A binder for this site on the DUF2158 domain-containing protein has to handle mixed chemistry: a short helix with hydrophobic side chains, flanked by polar strands and loops and by an acidic tail. Covering the greasy surface displaces water, but any polar group buried along the way needs a new partner. All structures and outcomes here are computed rather than measured, with binding predicted from a model's assessment of the interface.

The target: MAKLFKDVEIGEKFVLNNGQQLIRVASIAGQTHNCIAPTCWTRFFIEDDTECLTVEELFERSDITE

The starting design, a helical minibinder of 88 residues: SKRRLAKRAIKKLIKLISGKIDSPESIQKAKDIAKAILVLIDDLRSQYSPDFVSMARNAMQEVINADFFSEEKKKRIVTTLEKILEQL

A model of the two together, with the target as the first chain:
């Protein structure tokens, strides 16, 4: 149902429990971030064990589909 | 369209918050819907004023942060959601 950040694929948009939207990005040598915020491109580091939902899973849980 | 989805989601949230929202399950459902609306607002943001987008984001964040819904909080949030729905 919910997944951990380690299971989010690179390029996938996901949402943290606090509502923050992020996109997983490839790690770059010399930089610590592994995510960016989609609107402002702020860099984030998210721990592997962090609970999250992909946008797809969120819409399924919310019963908001076309 | 994403606008239609946002309207549907906001209507669903109004209905949920207006009713009995006192179980952990109903509170979590409201939070999930609010998170989904945030995603939709972000996708639609270029079509609306910054003030509208900010009002809508702030309302969703209030739902996401809630541990409980007092009658005063319910009334205030529903009033804001109805305003958002009218402007979409």
């Amino acid at each position: 149902m919910a997944k951990l950040f380690k299971d989010v694929e690179i390029g996938e948009k996901f949402v943290l429990n606090n509502g923050q939207q992020l996109i997983r990005v490839a790690s770059i040598a010399g930089q610590t971030h592994n995510c960016i915020a989609p609107t402002c491109w702020t860099r984030f580091f998210i721990e592997d064990d962090t609970e999250c939902l992909t946008v797809e899973e969120l819409f399924e849980r919310s019963d908001i589909t076309e | 369209s994403k606008r239609r989805l946002a309207k549907r989601a906001i209507k669903k949230l109004i209905k949920l918050i207006s009713g009995k929202i006192d179980s952990p399950e109903s509170i979590q459902k409201a939070k999930d819907i609010a998170k989904a609306i945030l995603v939709l607002i972000d996708d639609l943001r270029s079509q609306y004023s910054p003030d509208f987008v900010s009002m809508a984001r702030n309302a969703m964040q209030e739902v996401i942060n809630a541990d409980f819904f007092s009658e005063e909080k319910k009334k205030r949030i529903v009033t804001t959601l109805e305003k958002i729905l009218e402007q979409l």

Each round mutates the baseline, the best binder so far.

## Round 1: R45H

R45H leaves predicted affinity about the same. Arg45, on the binder's second helix, rests against target Thr39, which the shorter histidine only grazes. That contact seems to matter little, and the starting design remains the baseline.

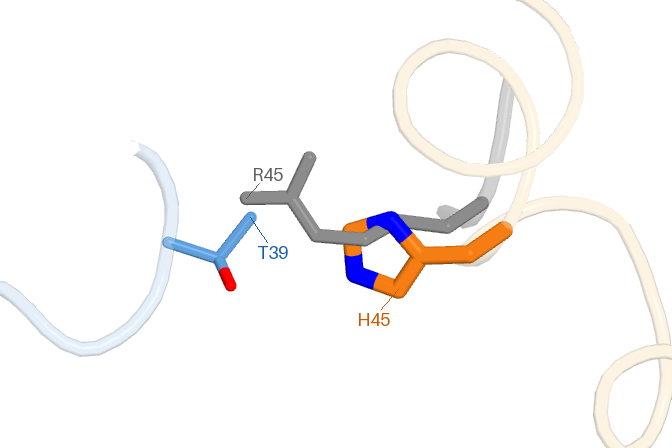
R45H beside target Thr39, with the old side chain in gray, the new one in orange and the target in blue. Throughout, dashed lines are the polar contacts of just the one model drawn; the description keeps to bonds found in a majority of the models.

## Round 2: L5M/A36L

With L5M/A36L, predicted affinity rises. On the first helix, Met5 trades leucine's contacts with target Ile64 and Thr65 for Phe59, keeping Glu66. On the second, Leu36 meets target Leu58 and Phe59 as alanine does, and also reaches Ile64.

Fuller hydrophobic packing plausibly outweighs the losses elsewhere: hydrogen bonds to target Ser62 and Asn17, and binder Val39's contact with target Phe59. Both mutations enter the baseline.

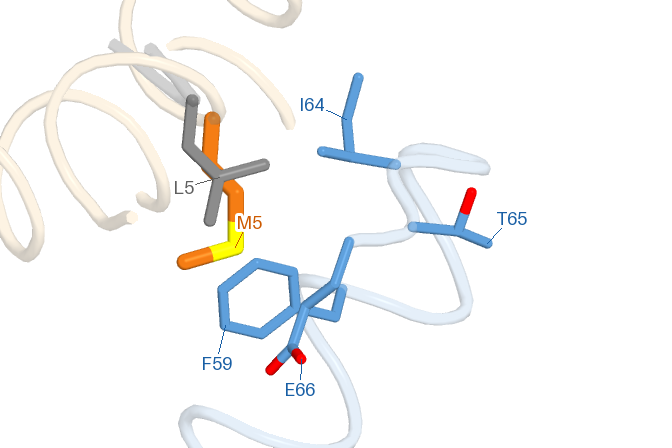
L5M with target Phe59, Ile64, Thr65 and Glu66.

## Round 3: L36F

Predicted affinity holds steady with L36F. The ring meets the same target residues as leucine, Leu58, Phe59 and Ile64, while binder Met5 loses touch with target Glu66. Extra bulk finds no new partner, and Leu36 stays.

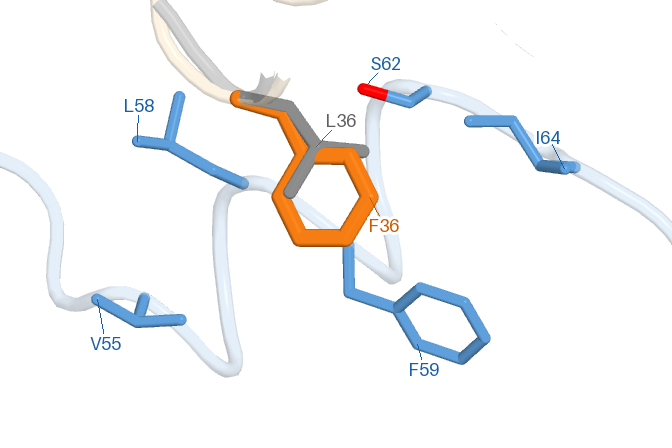
L36F among target Val55, Leu58, Phe59, Ser62 and Ile64.

## Round 4: M5L/R45H

M5L/R45H makes little difference to predicted affinity and is not kept. Leu5 retains methionine's target partners, Phe59 and Glu66, His45 skims target Thr39, and binder Ala9 parts from target Ile64. Restoring leucine without evident cost suggests that A36L supplies most of round 2's gain.

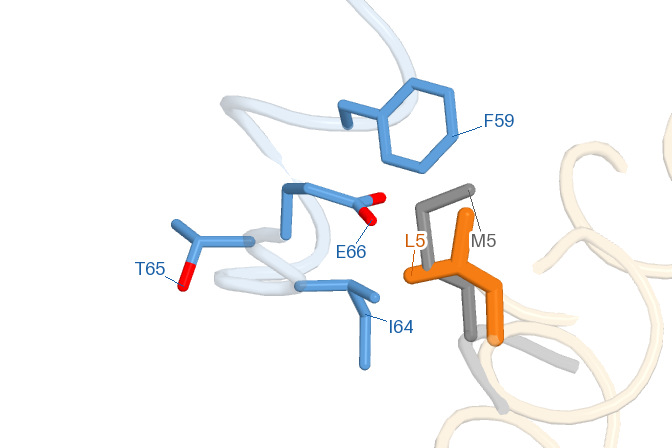
M5L with target Phe59, Ile64, Thr65 and Glu66.

## Round 5: D32S/L40F

After D32S/L40F, predicted affinity is essentially unchanged. On the second helix, Ser32 gives up aspartate's salt bridge to target Arg61 and forms a backbone hydrogen bond to Ser62. Phe40 settles against target Phe59, which leucine hardly reaches, while binder Lys29 loses its salt bridge to target Asp63. Gains and losses may cancel, and the baseline stands.

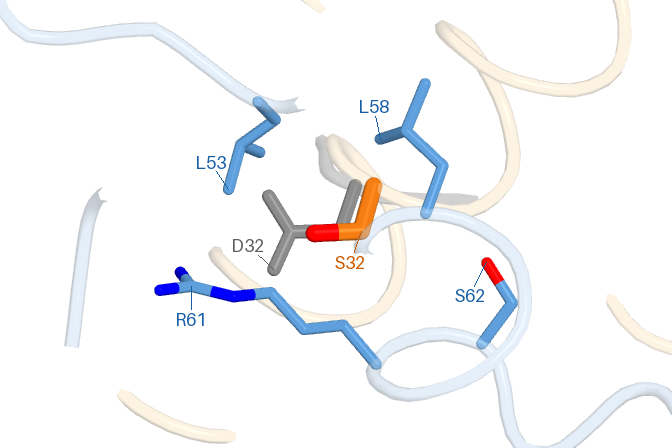
D32S near target Leu53, Leu58, Arg61 and Ser62.

## Round 6: M5Y

M5Y keeps predicted affinity level. Tyrosine preserves the packing against target Phe59 and Glu66, adds Ile64, and hydrogen-bonds to Glu66. A bond to the target's last residue may be worth little where water competes for it. Met5 stays.

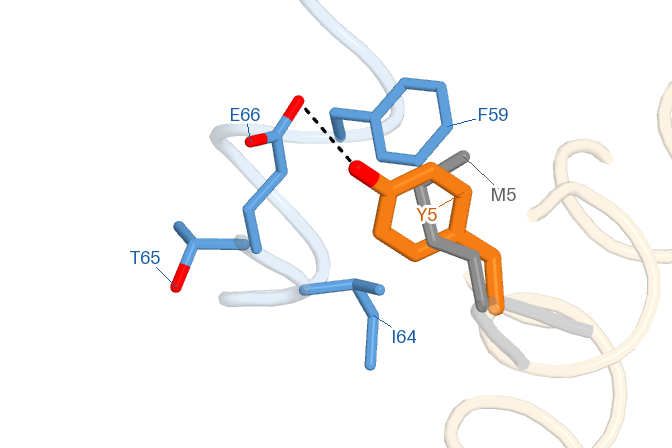
M5Y with target Phe59, Ile64, Thr65 and Glu66.

## Round 7: K12I/R45H

Predicted affinity falls with K12I/R45H, and the pair is dropped. Lys12, on the first helix, donates hydrogen bonds to the backbone of target Ser62 and Asp63. Isoleucine has no side-chain donor and leans on target Ile64 instead, while His45 has no lasting partner. Since R45H alone is neutral in round 1, the lost lysine is the likelier cause.

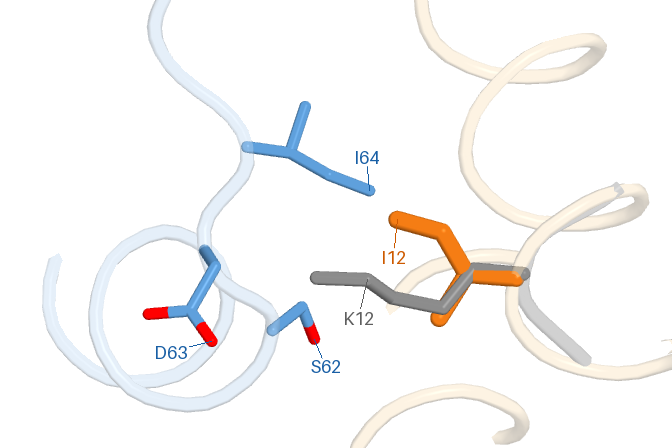
K12I beside target Ser62, Asp63 and Ile64.

## Round 8: K12V/L40Q

With K12V/L40Q, predicted affinity is far lower. Val12 forfeits lysine's bonds to the target backbone and scarcely reaches target Ile64, which also loses contact with binder Ala9 and Leu36. Gln40, like leucine, only brushes target Phe59, but puts a polar amide near that hydrophobic ring. Either mutation could contribute, and neither is kept.

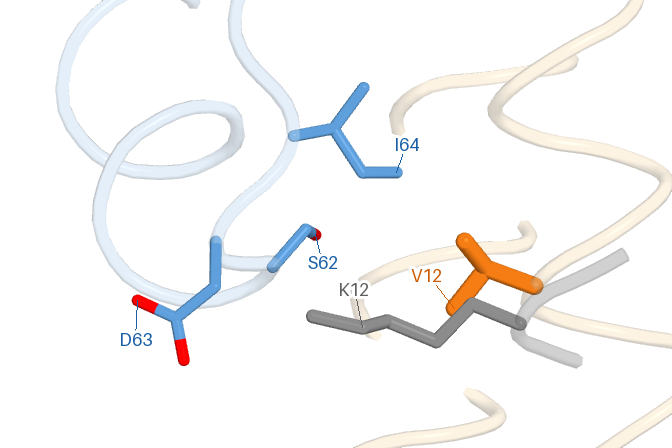
K12V beside target Ser62, Asp63 and Ile64.

## Round 9: K12R/K35E

Predicted affinity falls sharply with K12R/K35E. The model cannot place this binder reliably, so its new contacts are unknown. In the baseline, Lys12 bonds to the target backbone, and Lys35 on the second helix lies against target Val15, Asn17 and Leu58. A shorter, negative glutamate may suit this acidic target poorly, though arginine's different geometry could also matter. Both lysines stay.

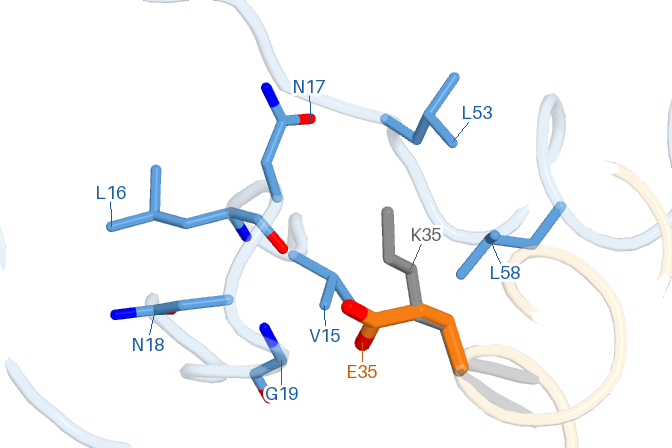
K35E laid onto the baseline's pose, near target Val15, Asn17 and Leu58.

## Round 10: I33T/I64M

I33T/I64M gives a much lower predicted affinity and is set aside. On the second helix, the smaller Thr33 largely loses isoleucine's contact with target Ser62. On the third, binder Met64 keeps target Gly19 but lets go of Asn18. Hydrogen bonds from binder Lys12 and Gln61 to the backbone of target Asp63 and Asn18, respectively, also disappear, suggesting a looser fit on both sides of the site.

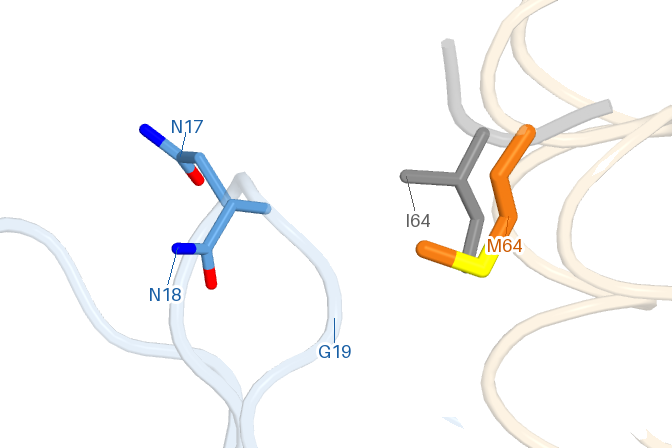
Binder mutation I64M beside target Asn17, Asn18 and Gly19.

## Round 11: R8S/L38I

Predicted affinity hardly moves with R8S/L38I. Ser8, on the first helix, lacks arginine's hydrogen bond to the backbone of target Thr65. Ile38, on the second, loses the bond that leucine's backbone makes to target Gln21. Neither link appears essential, and the baseline is unchanged.

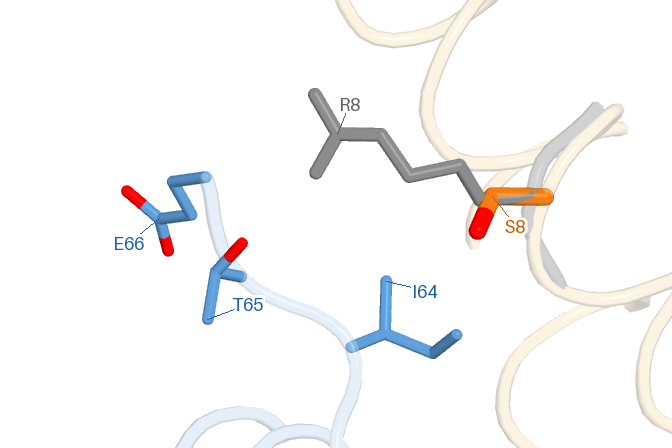
R8S near target Ile64, Thr65 and Glu66.

## Round 12: R45H

Tried alone on the current baseline, R45H yields about the same predicted affinity. Histidine gives up arginine's contact with target Thr39 and finds no stable replacement, further evidence that this contact is dispensable. The mutation is not adopted in this round.

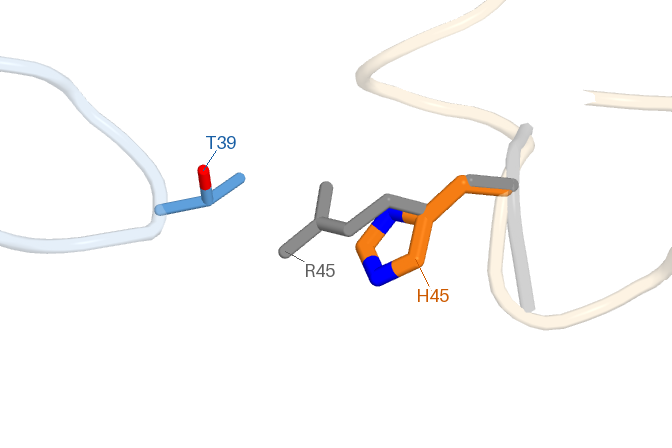
R45H beside target Thr39.

## Round 13: M5L/R45G

M5L/R45G has no clear effect on predicted affinity, so the baseline holds. Leu5 again matches methionine against target Phe59 and Glu66, and Gly45 leaves target Thr39 behind. Even removing the side chain at binder position 45 seems tolerable.

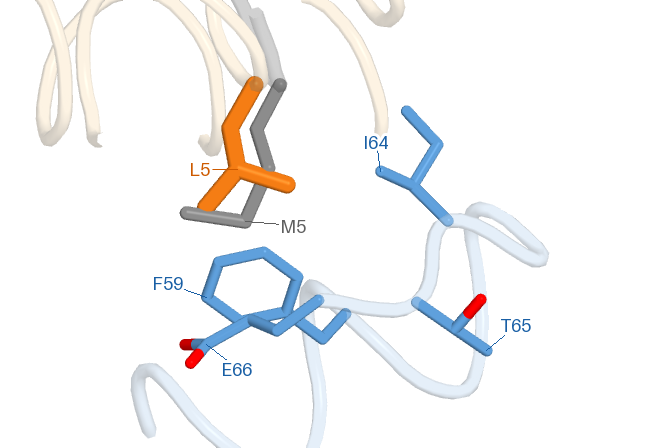
M5L with target Phe59, Ile64, Thr65 and Glu66.

## Round 14: D32Y

Predicted affinity is higher with D32Y. Tyrosine surrenders the salt bridge to target Arg61, yet still lies against that residue, hydrogen-bonds to it and extends to target Leu53. The backbones of binder Tyr32 and Ile33 bond to target Ser62, and binder Lys35 regains its bond to the backbone of target Asn17.

The Ser62 bonds also appear in round 5 without a gain, so the ring's broader packing is the more plausible explanation. Tyr32 joins the baseline.

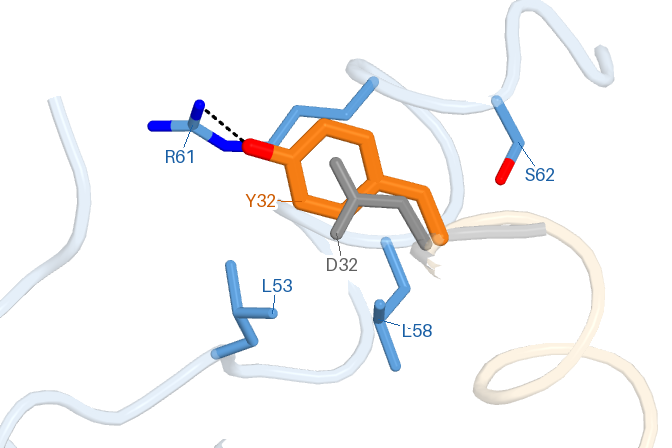
D32Y among target Leu53, Leu58, Arg61 and Ser62.

## Round 15: L36F/R45K

With L36F/R45K, predicted affinity falls. Phe36 keeps leucine's target partners, and Lys45 only grazes target Thr39. Elsewhere, binder Arg8 and Lys12 lose bonds to the backbone of target Thr65 and Ser62, respectively, although Lys12 gains a salt bridge to target Asp63. L36F and other changes at position 45 are tolerated earlier, and the contacts do not clearly explain this drop. Neither mutation is kept.

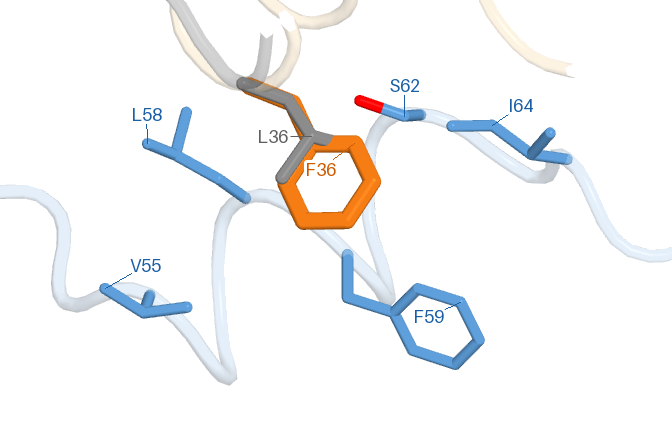
L36F among target Val55, Leu58, Phe59, Ser62 and Ile64.

## Round 16: L38A/R45H

Predicted affinity rises with L38A/R45H, and both mutations are kept. Ala38 preserves the backbone hydrogen bond to target Gln21, which needs no large side chain. His45 only skims target Thr39, and binder Ile64 loses contact with target Asn18. R45H's earlier neutrality points toward L38A, but that mutation is never tested alone and no new contact explains the gain.

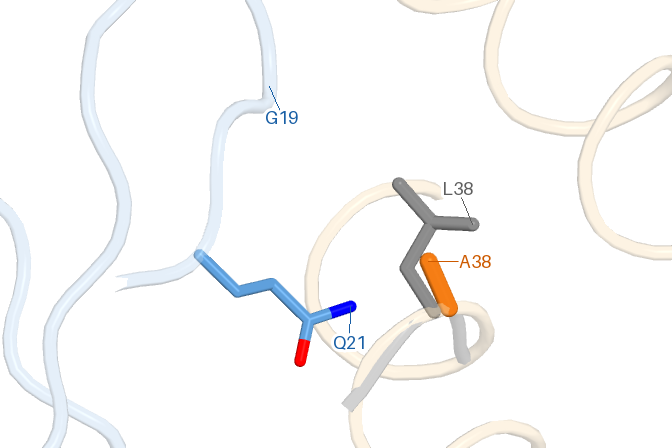
L38A beside target Gly19 and Gln21.

## What this target wants

The best design carries L5M/D32Y/A36L/L38A/R45H, and its predicted affinity is far higher than the starting design's.

Its sequence: SKRRMAKRAIKKLIKLISGKIDSPESIQKAKYIAKLIAVLIDDLHSQYSPDFVSMARNAMQEVINADFFSEEKKKRIVTTLEKILEQL

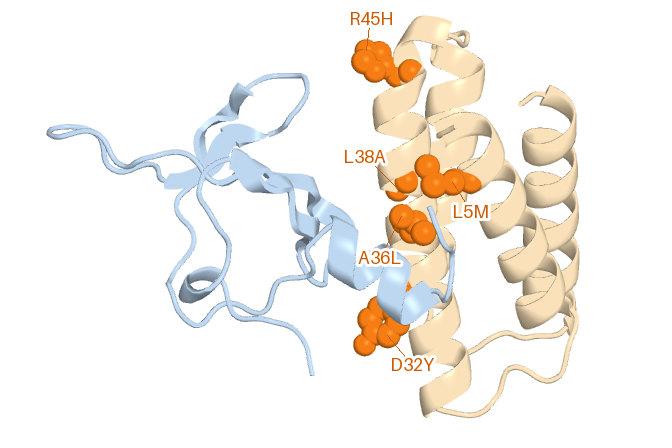
The final complex, with the target in pale blue, the binder in pale orange and the side chains that differ from the start as orange spheres.

The predictions favor a second helix that covers the target's hydrophobic surface. Leucine at binder position 36 spans target Leu58, Phe59 and Ile64, and phenylalanine offers no advantage there. Tyrosine at 32 combines packing against target Leu53 and Arg61 with hydrogen bonding.

Around that center, the predictions favor keeping lysine at binder position 12 to bond with the backbone of target Ser62 and Asp63, lysine at 35, and isoleucines at 33 and 64. They argue against aliphatic replacements for Lys12 and against the pairs K12V/L40Q, K12R/K35E, I33T/I64M and L36F/R45K, though paired mutations leave individual blame uncertain.

Binder positions 5, 8 and 45 look more forgiving, and alanine is enough at 38. Modelled binding appears to depend most on a close fit over the target helix, with hydrogen bond donors reaching the backbone beside it.